The target, a Sel1 repeat family protein from Alphaproteobacteria, presents a helical surface with a chemical problem at its centre. Small and greasy residues (alanine, glycine, isoleucine, leucine) form a shallow nonpolar strip, while arginine, glutamate, asparagine and glutamine line its edges. A binder must cover the strip with side chains of the right size and still satisfy the charged and polar rim. Every structure and every binding outcome below was computed, not measured in an experiment.

Target sequence: MSVAAAEMVGSADDLFRLGINFSVGRTGRADLVEAHKWFNLAAQRGSRSAILHREEIASELSAGEIARALRAAREWIATH

Starting binder sequence: SELEKKLKETARILAKAFNPDAKNLDEKIEKAVEAAKTPEDMAKRLAALVQEQIPNPQQRGWLNPEAVLLRVVRKS

Predicted structure:
């Protein structure tokens, strides 16, 4: 089944760029929870840079915000 | 104490992010708090509990629970 092709949203670099875009607010407002989610997903696919950026933004998030980002990343993997 | 309450709440929130149905979590948290000798020791023991809730090796790098919990101690 070609569902696997649809589940490959992008390379580790593509996911890393998504994280960067959210972290700097490319669409107007930074969203560090979304950035954390995408950095985790990029790191899982092999992006070493995503690990460093994730730790940098994690220092600015509350435990609740980190928990939301973690749940969102897990849900994305479960559906993709 | 207020610090103790914040550390327990933080640990609970993080553990449930990985395992919403964690069993005996509150009991384990209380035991870790009772065994702790310092606030830093408490943070480390609670971090170990959070780490136990991470279901597979790939997700163990997603969170550094010790760093998060020690940050709570250092901000108090």
């Amino acid at each position: 089944m070609s569902v696997a092709a649809a589940e490959m949203v992008g390379s580790a670099d593509d996911l890393f760029r998504l994280g960067i875009n959210f972290s700097v607010g490319r669409t107007g407002r930074a969203d560090l929870v979304e950035a954390h989610k995408w950095f985790n997903l990029a790191a899982q696919r092999g992006s070493r840079s995503a690990i460093l950026h994730r730790e940098e933004i994690a220092s600015e998030l509350s435990a609740g915000e980190i928990a939301r980002a973690l749940r969102a990343a897990r849900e994305w993997i479960a559906t993709h | 104490s207020e610090l103790e309450k914040k550390l327990k709440e933080t640990a609970r929130i993080l553990a449930k992010a990985f395992n919403p149905d964690a069993k005996n979590l509150d009991e384990k948290i209380e035991k870790a708090v009772e065994a702790a000798k310092t606030p830093e020791d408490m943070a480390k023991r609670l971090a170990a509990l959070v780490q136990e809730q991470i279901p597979n090796p790939q997700q163990r790098g997603w969170l550094n629970p010790e760093a998060v919990l020690l940050r709570v101690v250092r901000k108090s």

In the starting model, the binder's helix 1 lay along the strip. Its Thr10, Ile13 and Leu14 touched the target's Ala63, Leu14 also reached Ile66, and Ala17 and Phe18 met Leu70. A loop carried Trp62, which covered Asn40, Leu70, Ala73, Arg74 and Ile77 of the target. From helix 4, the binder's Arg71 lay against the target's Ser59 and hydrogen-bonded to the backbone of Ala58.

Candidate 1: Gln59→Tyr, Val68→Gln

Put simply, changing Gln59→Tyr in the loop and Val68→Gln in helix 4 was predicted to make the binder stick to the target more tightly. It became the current lead. Gln59 had only grazed the target's Arg74, whereas Tyr59 lay firmly against it; residue 68 went from a glancing touch on Ile66 to a real contact. The larger side chains probably reached more of the surface. Trp62 also gained a backbone hydrogen bond to Asn40, although Ala17 lost Leu70 and the binder's Arg71 lost its bond to Ala58. The two changes were not separated.

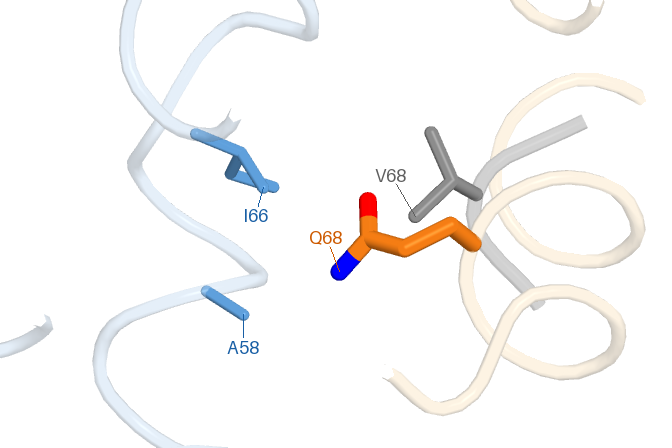
Close-up of Val68→Gln, with the old side chain in gray, the new one in orange and the target's Ala58 and Ile66 in blue. Here and below, any dashes link polar atoms that lie close in one sampled model; the text counts only contacts that most of the models share.

Candidate 2: Ile13→Val, Phe18→Tyr

All told, the variant with Ile13→Val and Phe18→Tyr, both in helix 1, was predicted to bind the target far more weakly, so the current lead stayed. In the lead, Ile13 packed against the target's Ala63 and Phe18 against Leu70. The changed binder had no dependable predicted placement, so no new contacts can be read. Valine is shorter than isoleucine and tyrosine adds a polar hydroxyl; either may have suited this greasy strip poorly.

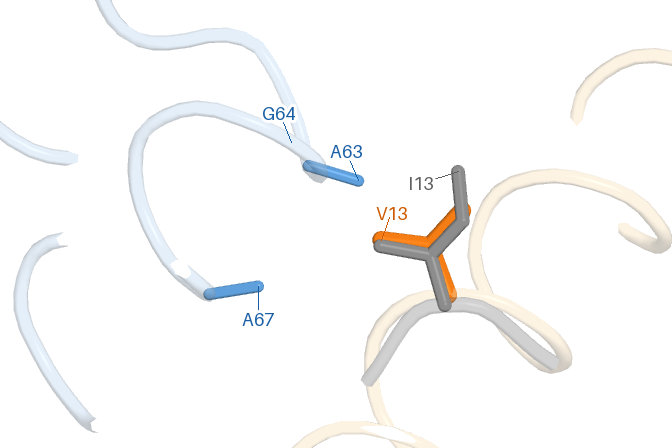
Close-up of Ile13→Val beside the target's Ala63, Gly64 and Ala67.

Candidate 3: Ala15→Val, Ala17→Val, Trp62→Leu

With Ala15→Val and Ala17→Val in helix 1 and Trp62→Leu in the loop, the binder was predicted to rank above the current lead, and it took over that role. Val17 kept its backbone hydrogen bond to the target's Arg74 and its contact with Ala67, and added Leu70 and Arg71, probably because valine is larger than alanine. Leu62 kept its backbone bond to Asn40 but touched only Asn40 and Ile77, giving up much of tryptophan's coverage. Residue 15 had no steady contact either way. Elsewhere, the binder's Arg71 formed a salt bridge with the target's Glu55, while Leu14 lost Ile66 and Gly61 lost its backbone bond to Arg54. No single change can claim the gain.

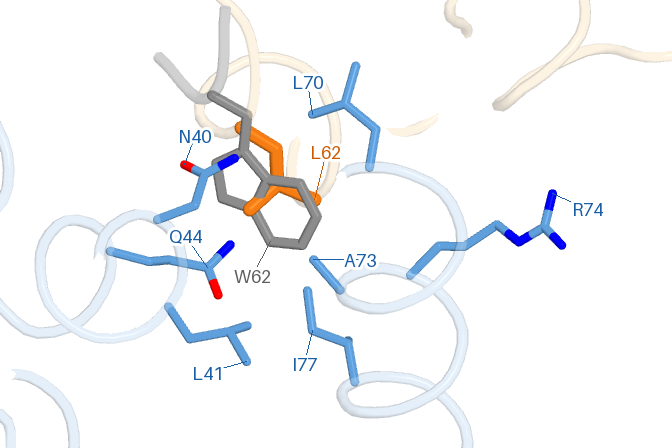
Close-up of Trp62→Leu with the target's Asn40, Leu41, Gln44, Leu70, Ala73, Arg74 and Ile77.

Candidate 4: Ile13→Val, Leu62→Tyr

The variant with Ile13→Val in helix 1 and Leu62→Tyr in the loop was predicted to be a much weaker binder than the current lead, which was kept. Ile13 had rested on the target's Ala63, and Leu62 on Asn40 and Ile77. Again the model gave no trustworthy placement. Tryptophan had been accepted at position 62 earlier, so bulk alone is a poor explanation; tyrosine's polar hydroxyl may have mattered, but the paired change at 13 leaves this open.

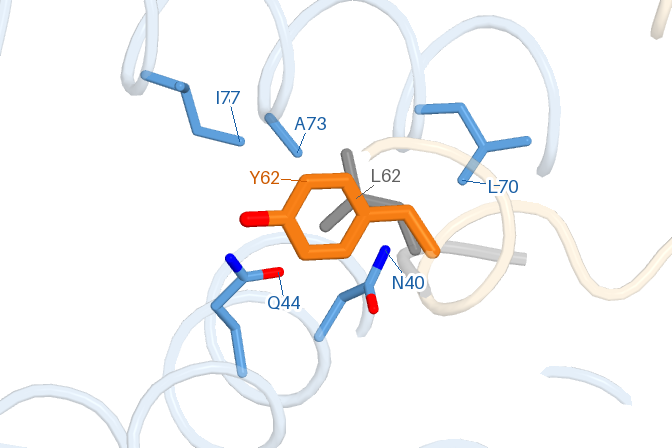
Close-up of Leu62→Tyr with the target's Asn40, Gln44, Leu70, Ala73 and Ile77.

Candidate 5: Leu14→Val, Leu62→Gln, Leu63→Ile

As a result of Leu14→Val in helix 1 and Leu62→Gln and Leu63→Ile in the loop, much affinity toward the target was predicted to be lost. The current lead did not change. There, Leu14 brushed the target's Ile66 and Leu70, Leu62 covered Asn40 and Ile77, and Leu63 packed against Leu70. None of these contacts could be traced in the new model, whose placement was unreliable. Polar glutamine was probably a poor substitute for leucine beside Ile77, though three changes came together.

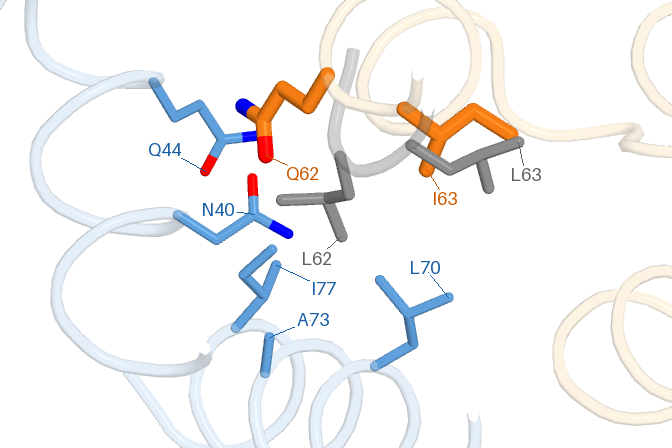
Close-up of Leu62→Gln and Leu63→Ile, with the variant laid onto the earlier design's pose, near the target's Asn40, Gln44, Leu70, Ala73 and Ile77.

Candidate 6: Leu14→Met, Arg71→Gln

Put simply, Leu14→Met in helix 1 with Arg71→Gln in helix 4 was predicted to make the binder stick far less tightly, and the current lead stood. Gln71 still touched the target's Ala58 and Ser59 and hydrogen-bonded to the backbone of Glu55, but the salt bridge with Glu55 was gone. Glutamine carries no charge, so this lost pairing is a likely contributor. Met14 only grazed Leu70, and Thr10 lost Ala63. New contacts from Ile13 to Ala67 and Leu62 to Ala73 did not rescue the prediction.

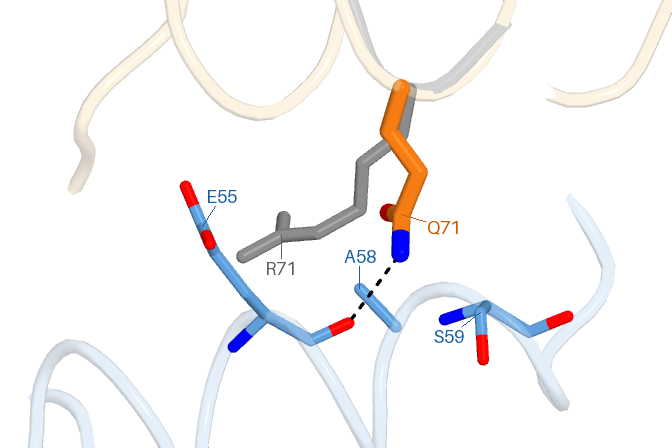
Close-up of Arg71→Gln, with the old binder laid onto the new pose, near the target's Glu55, Ala58 and Ser59.

Candidate 7: Val17→Ile, Leu62→Phe

All told, the variant with Val17→Ile in helix 1 and Leu62→Phe in the loop was predicted to bind the target far more weakly, leaving the current lead in place. Val17 had packed against the target's Ala67, Leu70 and Arg71, and Leu62 against Asn40 and Ile77. Both replacements were larger but still nonpolar. With no reliable placement to inspect, the contacts do not explain the drop.

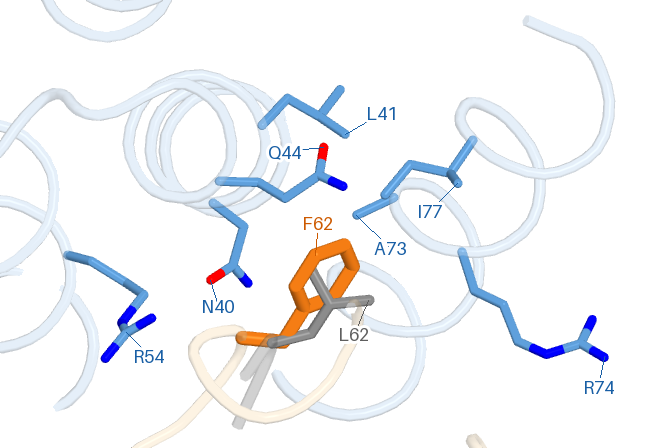
Close-up of Leu62→Phe with the target's Asn40, Leu41, Gln44, Arg54, Ala73, Arg74 and Ile77.

Candidate 8: Val17→Ile, Gln58→Lys, Arg71→Lys

With Val17→Ile in helix 1, Gln58→Lys in the loop and Arg71→Lys in helix 4, the binder was predicted to rank far below the current lead, which was retained. Ile17 preserved every contact of Val17, including the backbone bond to the target's Arg74. Lys58 likewise kept its backbone bond to Gln44 and its contact with Ile77. The clearest difference was at 71: lysine bonded to the backbone of Ala58 and Leu61 but lost the salt bridge with Glu55. Keeping a positive charge was apparently not enough to keep that pairing. Thr10 and Leu63 also lost their contacts with Ala63 and Leu70.

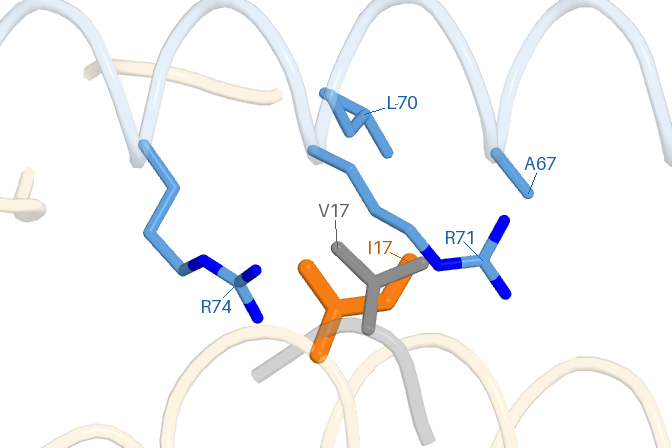
Close-up of Val17→Ile with the target's Ala67, Leu70, Arg71 and Arg74.

Candidate 9: Thr10→Gly, Ile13→Leu

The variant with Thr10→Gly and Ile13→Leu, both in helix 1, was predicted to be a stronger binder than the current lead and replaced it. Gly10 gave up threonine's contact with the target's Ala63, while Leu13 kept Ala63 and added Ala67. Leucine is as large and greasy as isoleucine but differently branched, which may have let it reach further along the strip. The pair was not tested apart.

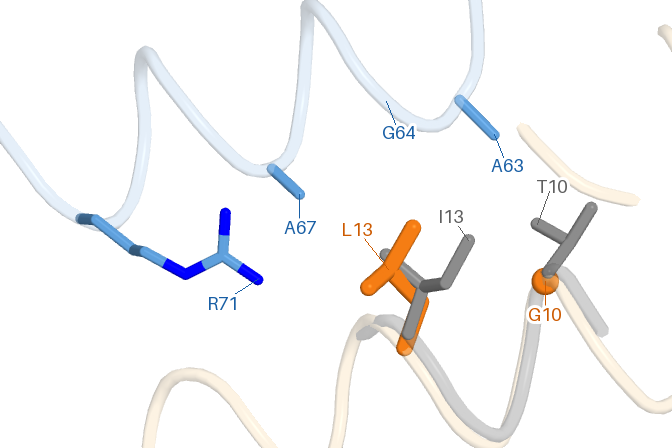
Close-up of Ile13→Leu and Thr10→Gly with the target's Ala63, Gly64, Ala67 and Arg71.

Candidate 10: Leu14→Tyr, Ala67→Gly

As a result of Leu14→Tyr in helix 1 and Ala67→Gly in the binder's helix 4, much affinity was predicted to be lost, and the current lead remained. The whole binder shifted on the target. Leu14's light touch on Leu70 disappeared without a steady replacement from Tyr14, and the binder's residue 67 no longer grazed Glu55. The binder's Arg71 also lost Ala58. Glycine makes helices more flexible, which may have contributed.

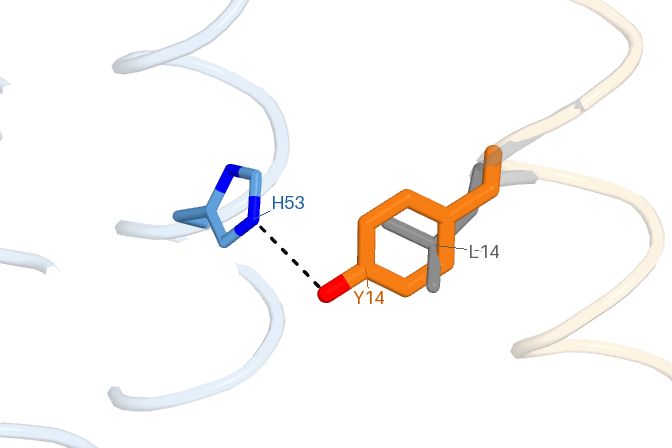
Close-up of Leu14→Tyr, with the old binder laid onto the new pose, near the target's His53.

Candidate 11: Leu14→Tyr, Leu63→Phe, Ala67→Gly

Put simply, Leu14→Tyr in helix 1, Leu63→Phe in the loop and Ala67→Gly in helix 4 were together predicted to make the binder stick far less tightly. The current lead was kept. This time Tyr14 did pack against the target's Ala63 and Ile66, and Phe63 held on to Leu70. Leu62 gained Ala73 and a backbone bond to Arg54, while the binder's Asn64 lost Glu55. These contacts do not account for so large a fall.

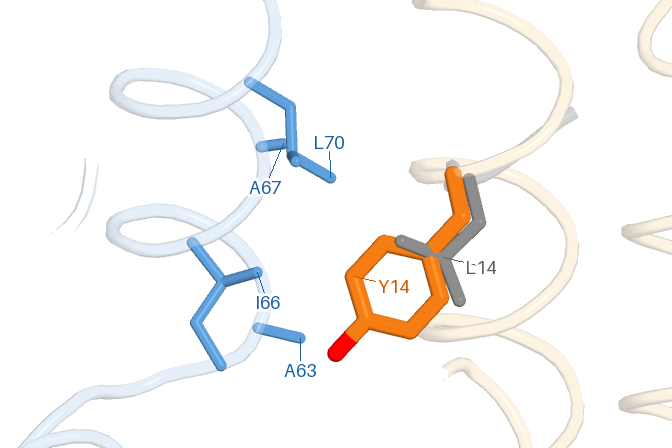
Close-up of Leu14→Tyr with the target's Ala63, Ile66, Ala67 and Leu70.

Candidate 12: Leu14→Tyr, Leu63→Phe

All told, the variant with Leu14→Tyr in helix 1 and Leu63→Phe in the loop was predicted to bind far more weakly than the current lead, which carried on. Here the binder's Ala67 was intact, so glycine was not needed for the poor prediction. Tyr14 again met the target's Ala63 and Ile66, Phe63 kept Leu70, and Leu62 gained Ala73; only Asn64's contact with Glu55 was lost. The contacts leave the result unexplained.

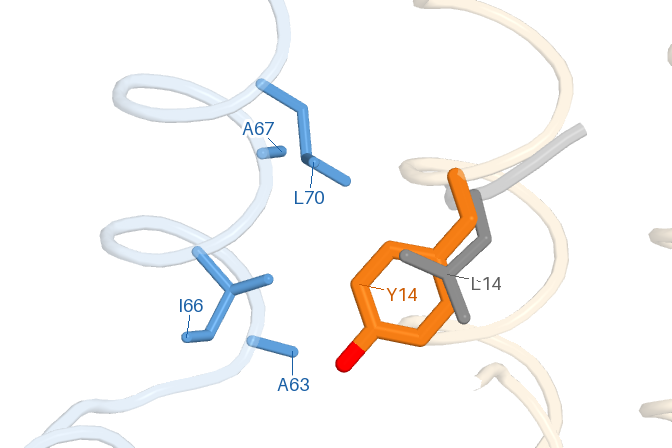
Close-up of Leu14→Tyr, without a change at binder residue 67, near the target's Ala63, Ile66, Ala67 and Leu70.

Candidate 13: Gln58→Arg, Leu62→Phe, Lys75→Arg

With Gln58→Arg and Leu62→Phe in the loop and Lys75→Arg in helix 4, the binder was predicted to rank alongside the current lead, so the lead was not replaced. Phe62 kept its contacts with the target's Asn40 and Ile77, added Gln44 and Ala73, and gained a backbone bond to Arg54. Against this, residue 58 lost its backbone bond to Gln44, Tyr59 lost Ile77, Leu63 lost Leu70, and the binder's Arg71 lost its salt bridge with Glu55. Arg75 kept lysine's bond to the backbone of Ser59. Gains and losses probably offset one another.

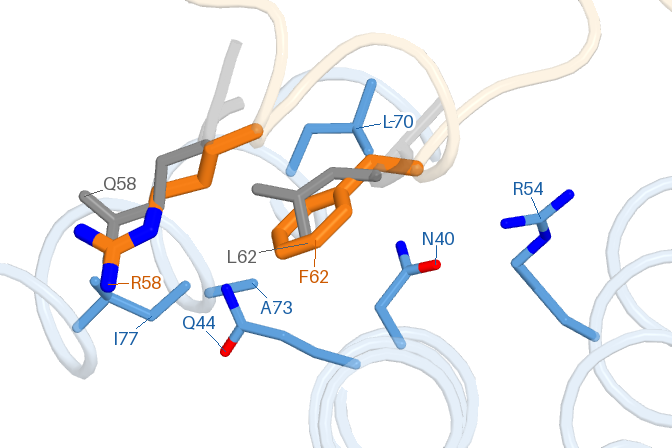
Close-up of Leu62→Phe and Gln58→Arg with the target's Asn40, Gln44, Arg54, Leu70, Ala73 and Ile77.

Candidate 14: Leu14→Tyr, Asn56→Asp, Leu63→Phe

The variant with Leu14→Tyr in helix 1 and Asn56→Asp and Leu63→Phe in the loop was predicted to be a much weaker binder than the current lead, which stayed. Residue 56 had no steady contact before or after. Tyr14 packed against the target's Ala63 and Ile66, and Phe63 against Leu70, as before. Leu62 gained a backbone bond to Arg54, but Gln58 lost Ile77 and Asn64 lost Glu55. Nothing here clearly explains the size of the drop.

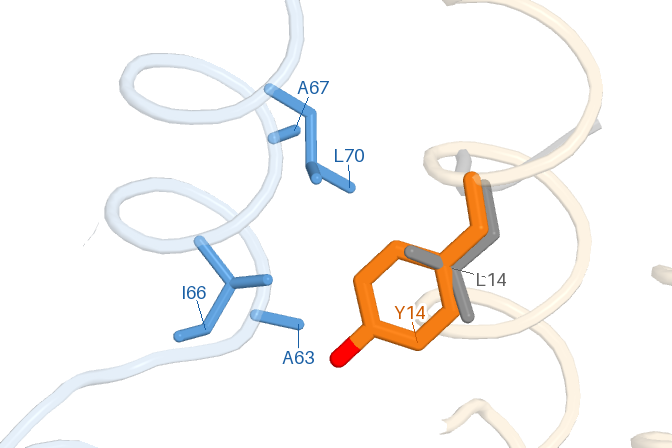
Close-up of Leu14→Tyr, in the variant also carrying Asn56→Asp, near the target's Ala63, Ile66, Ala67 and Leu70.

Candidate 15: Leu13→Gln, Val17→Asn, Gln68→Met

As a result of Leu13→Gln and Val17→Asn in helix 1 and Gln68→Met in helix 4, much affinity was predicted to be lost; the current lead was unchanged. Leu13 had covered the target's Ala63 and Ala67, Val17 had covered Ala67, Leu70 and Arg71, and Gln68 had touched Ile66. The model found no convincing placement for the new binder. Two polar side chains facing the nonpolar strip are a likely cause.

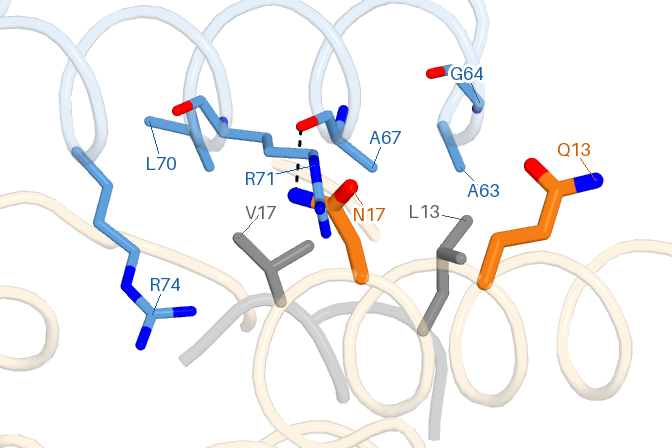
Close-up of Val17→Asn and Leu13→Gln with the target's Ala63, Gly64, Ala67, Leu70, Arg71 and Arg74.

Candidate 16: Asn64→Leu, Gln68→Glu, Arg71→Lys

Put simply, Asn64→Leu in the loop with Gln68→Glu and Arg71→Lys in helix 4 was predicted to make the binder stick far less tightly, and the current lead held. Leu64 touched both Arg54 and Glu55 of the target, and Leu62 gained Gln44 and Ala73. But Glu68, while still on Ile66, sat near Glu55, and Lys71 replaced arginine's salt bridge with a bond to the backbone of Ala58. Less favorable charge around Glu55 probably outweighed the added contacts.

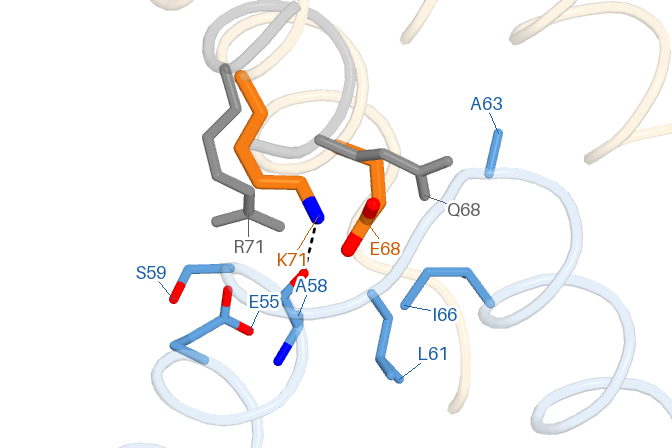
Close-up of Arg71→Lys and Gln68→Glu with the target's Glu55, Ala58, Ser59, Leu61, Ala63 and Ile66.

Candidate 17: Leu14→Tyr, Pro55→Leu, Tyr59→Leu

All told, the variant with Leu14→Tyr in helix 1 and Pro55→Leu and Tyr59→Leu in the loop was predicted to bind the target more strongly, and it became the current lead. Tyr14 exchanged a light touch on Leu70 for packing against Ala63 and Ile66, probably helped by its larger ring. Leu59 kept the target's Arg74 but dropped Ile77, and residue 55 had no steady contact either way. Leu62 gained Ala73, while Phe18 lost Arg74, Gln58 lost Ile77 and Asn64 lost Glu55. Tyr14 had made the same contacts in weaker candidates, so they cannot alone explain the gain.

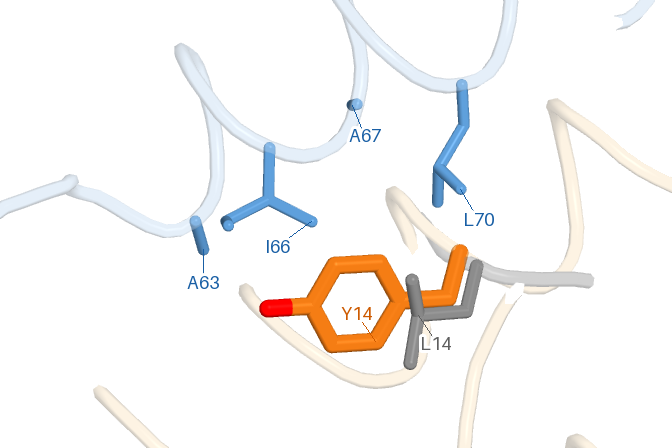
Close-up of Leu14→Tyr, in the variant also carrying Pro55→Leu and Tyr59→Leu, near the target's Ala63, Ile66, Ala67 and Leu70.

Candidate 18: Val17→Ala, Phe18→Val, Arg71→Glu

With Val17→Ala and Phe18→Val in helix 1 and Arg71→Glu in helix 4, the binder was predicted to rank far below the current lead, which was kept. Ala17 retained the target's Ala67 and Leu70 and the backbone bond to Arg74, but lost Arg71. Val18 gave up Leu70 for a faint touch on Arg74. Glu71 made no steady contact, where arginine had paired with Glu55 and packed on Ala58 and Ser59; reversing that charge was probably costly. Leu62 also lost Ala73, despite new contacts from Pro20 to Arg74 and Gln58 to Ile77.

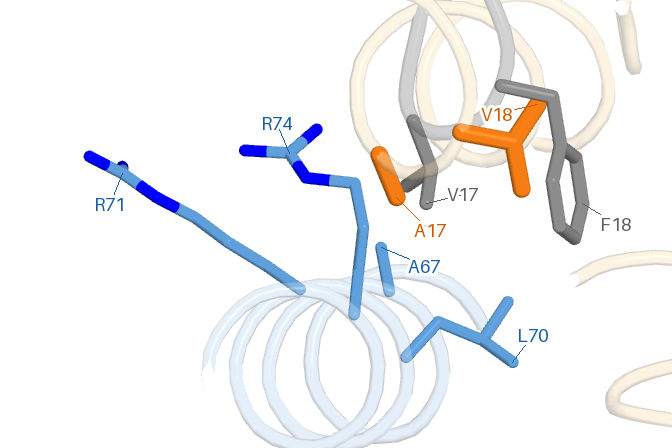
Close-up of Val17→Ala and Phe18→Val with the target's Ala67, Leu70, Arg71 and Arg74.

Candidate 19: Leu62→Ser, Arg71→Leu

The variant with Leu62→Ser in the loop and Arg71→Leu in helix 4 was predicted to be a much weaker binder than the current lead, which again stood. Leu62 had covered the target's Asn40, Ala73 and Ile77, and the binder's Arg71 had paired with Glu55. The new model offered no dependable placement. Serine is small and polar, and leucine cannot carry a charge, so each change probably removed something useful; their shares are unknown.

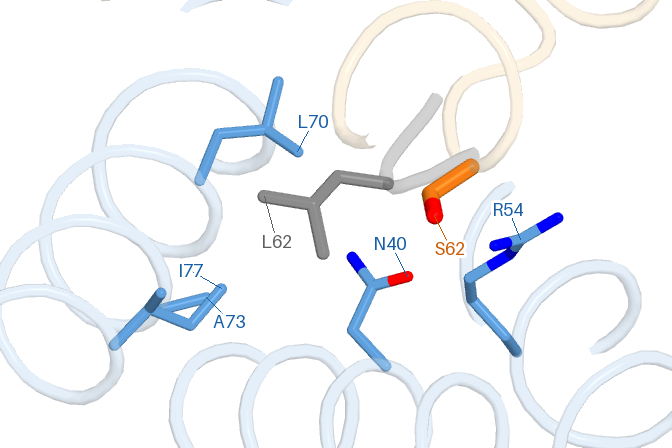
Close-up of Leu62→Ser, with the variant laid onto the earlier design's pose, near the target's Asn40, Arg54, Leu70, Ala73 and Ile77.

The overall best was therefore candidate 17, predicted to bind far more strongly than the starting design.

Final binder sequence: SELEKKLKEGARLYVKVFNPDAKNLDEKIEKAVEAAKTPEDMAKRLAALVQEQILNPQLRGLLNPEAQLLRVVRKS

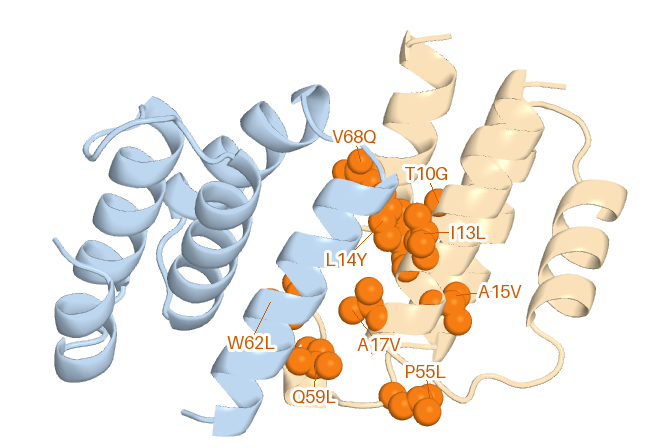
The whole final complex, with the target in pale blue, the binder in pale orange and the side chains that differ from the start as orange spheres.

What this target wants from a binder

The predictions favored a greasy helix 1 along the target's Ala63, Ile66, Ala67 and Leu70. Position 13 suited leucine, with isoleucine also present in earlier leads; valine and glutamine appeared only in much weaker combinations. Valine served well at 17 and phenylalanine at 18. Tyrosine at 14 belonged to the best design, yet also to four poor ones, so its value seems to depend on its partners.

In the loop, position 62 favored a nonpolar side chain over Asn40, Ala73 and Ile77. Leucine was the safest choice, phenylalanine gave mixed results, and tyrosine, glutamine and serine all came with large predicted losses. Leucine at 63 is worth keeping, since isoleucine and phenylalanine appeared only in poor combinations. At 59, both tyrosine and leucine worked against Arg74. Backbone hydrogen bonds from 58, 61 and 62 to Gln44, Arg54 and Asn40 make the loop's placement matter as well as its side chains.

On helix 4, arginine at 71 is the favored partner for Glu55. Glutamine, lysine, glutamate and leucine there all accompanied large predicted losses, though never alone, and one candidate lost the salt bridge without falling behind. Glutamine at 68 was preferable to adding negative charge near Glu55, and glycine at the binder's 67 is best avoided, with the same caution: these changes, too, were only tried in company.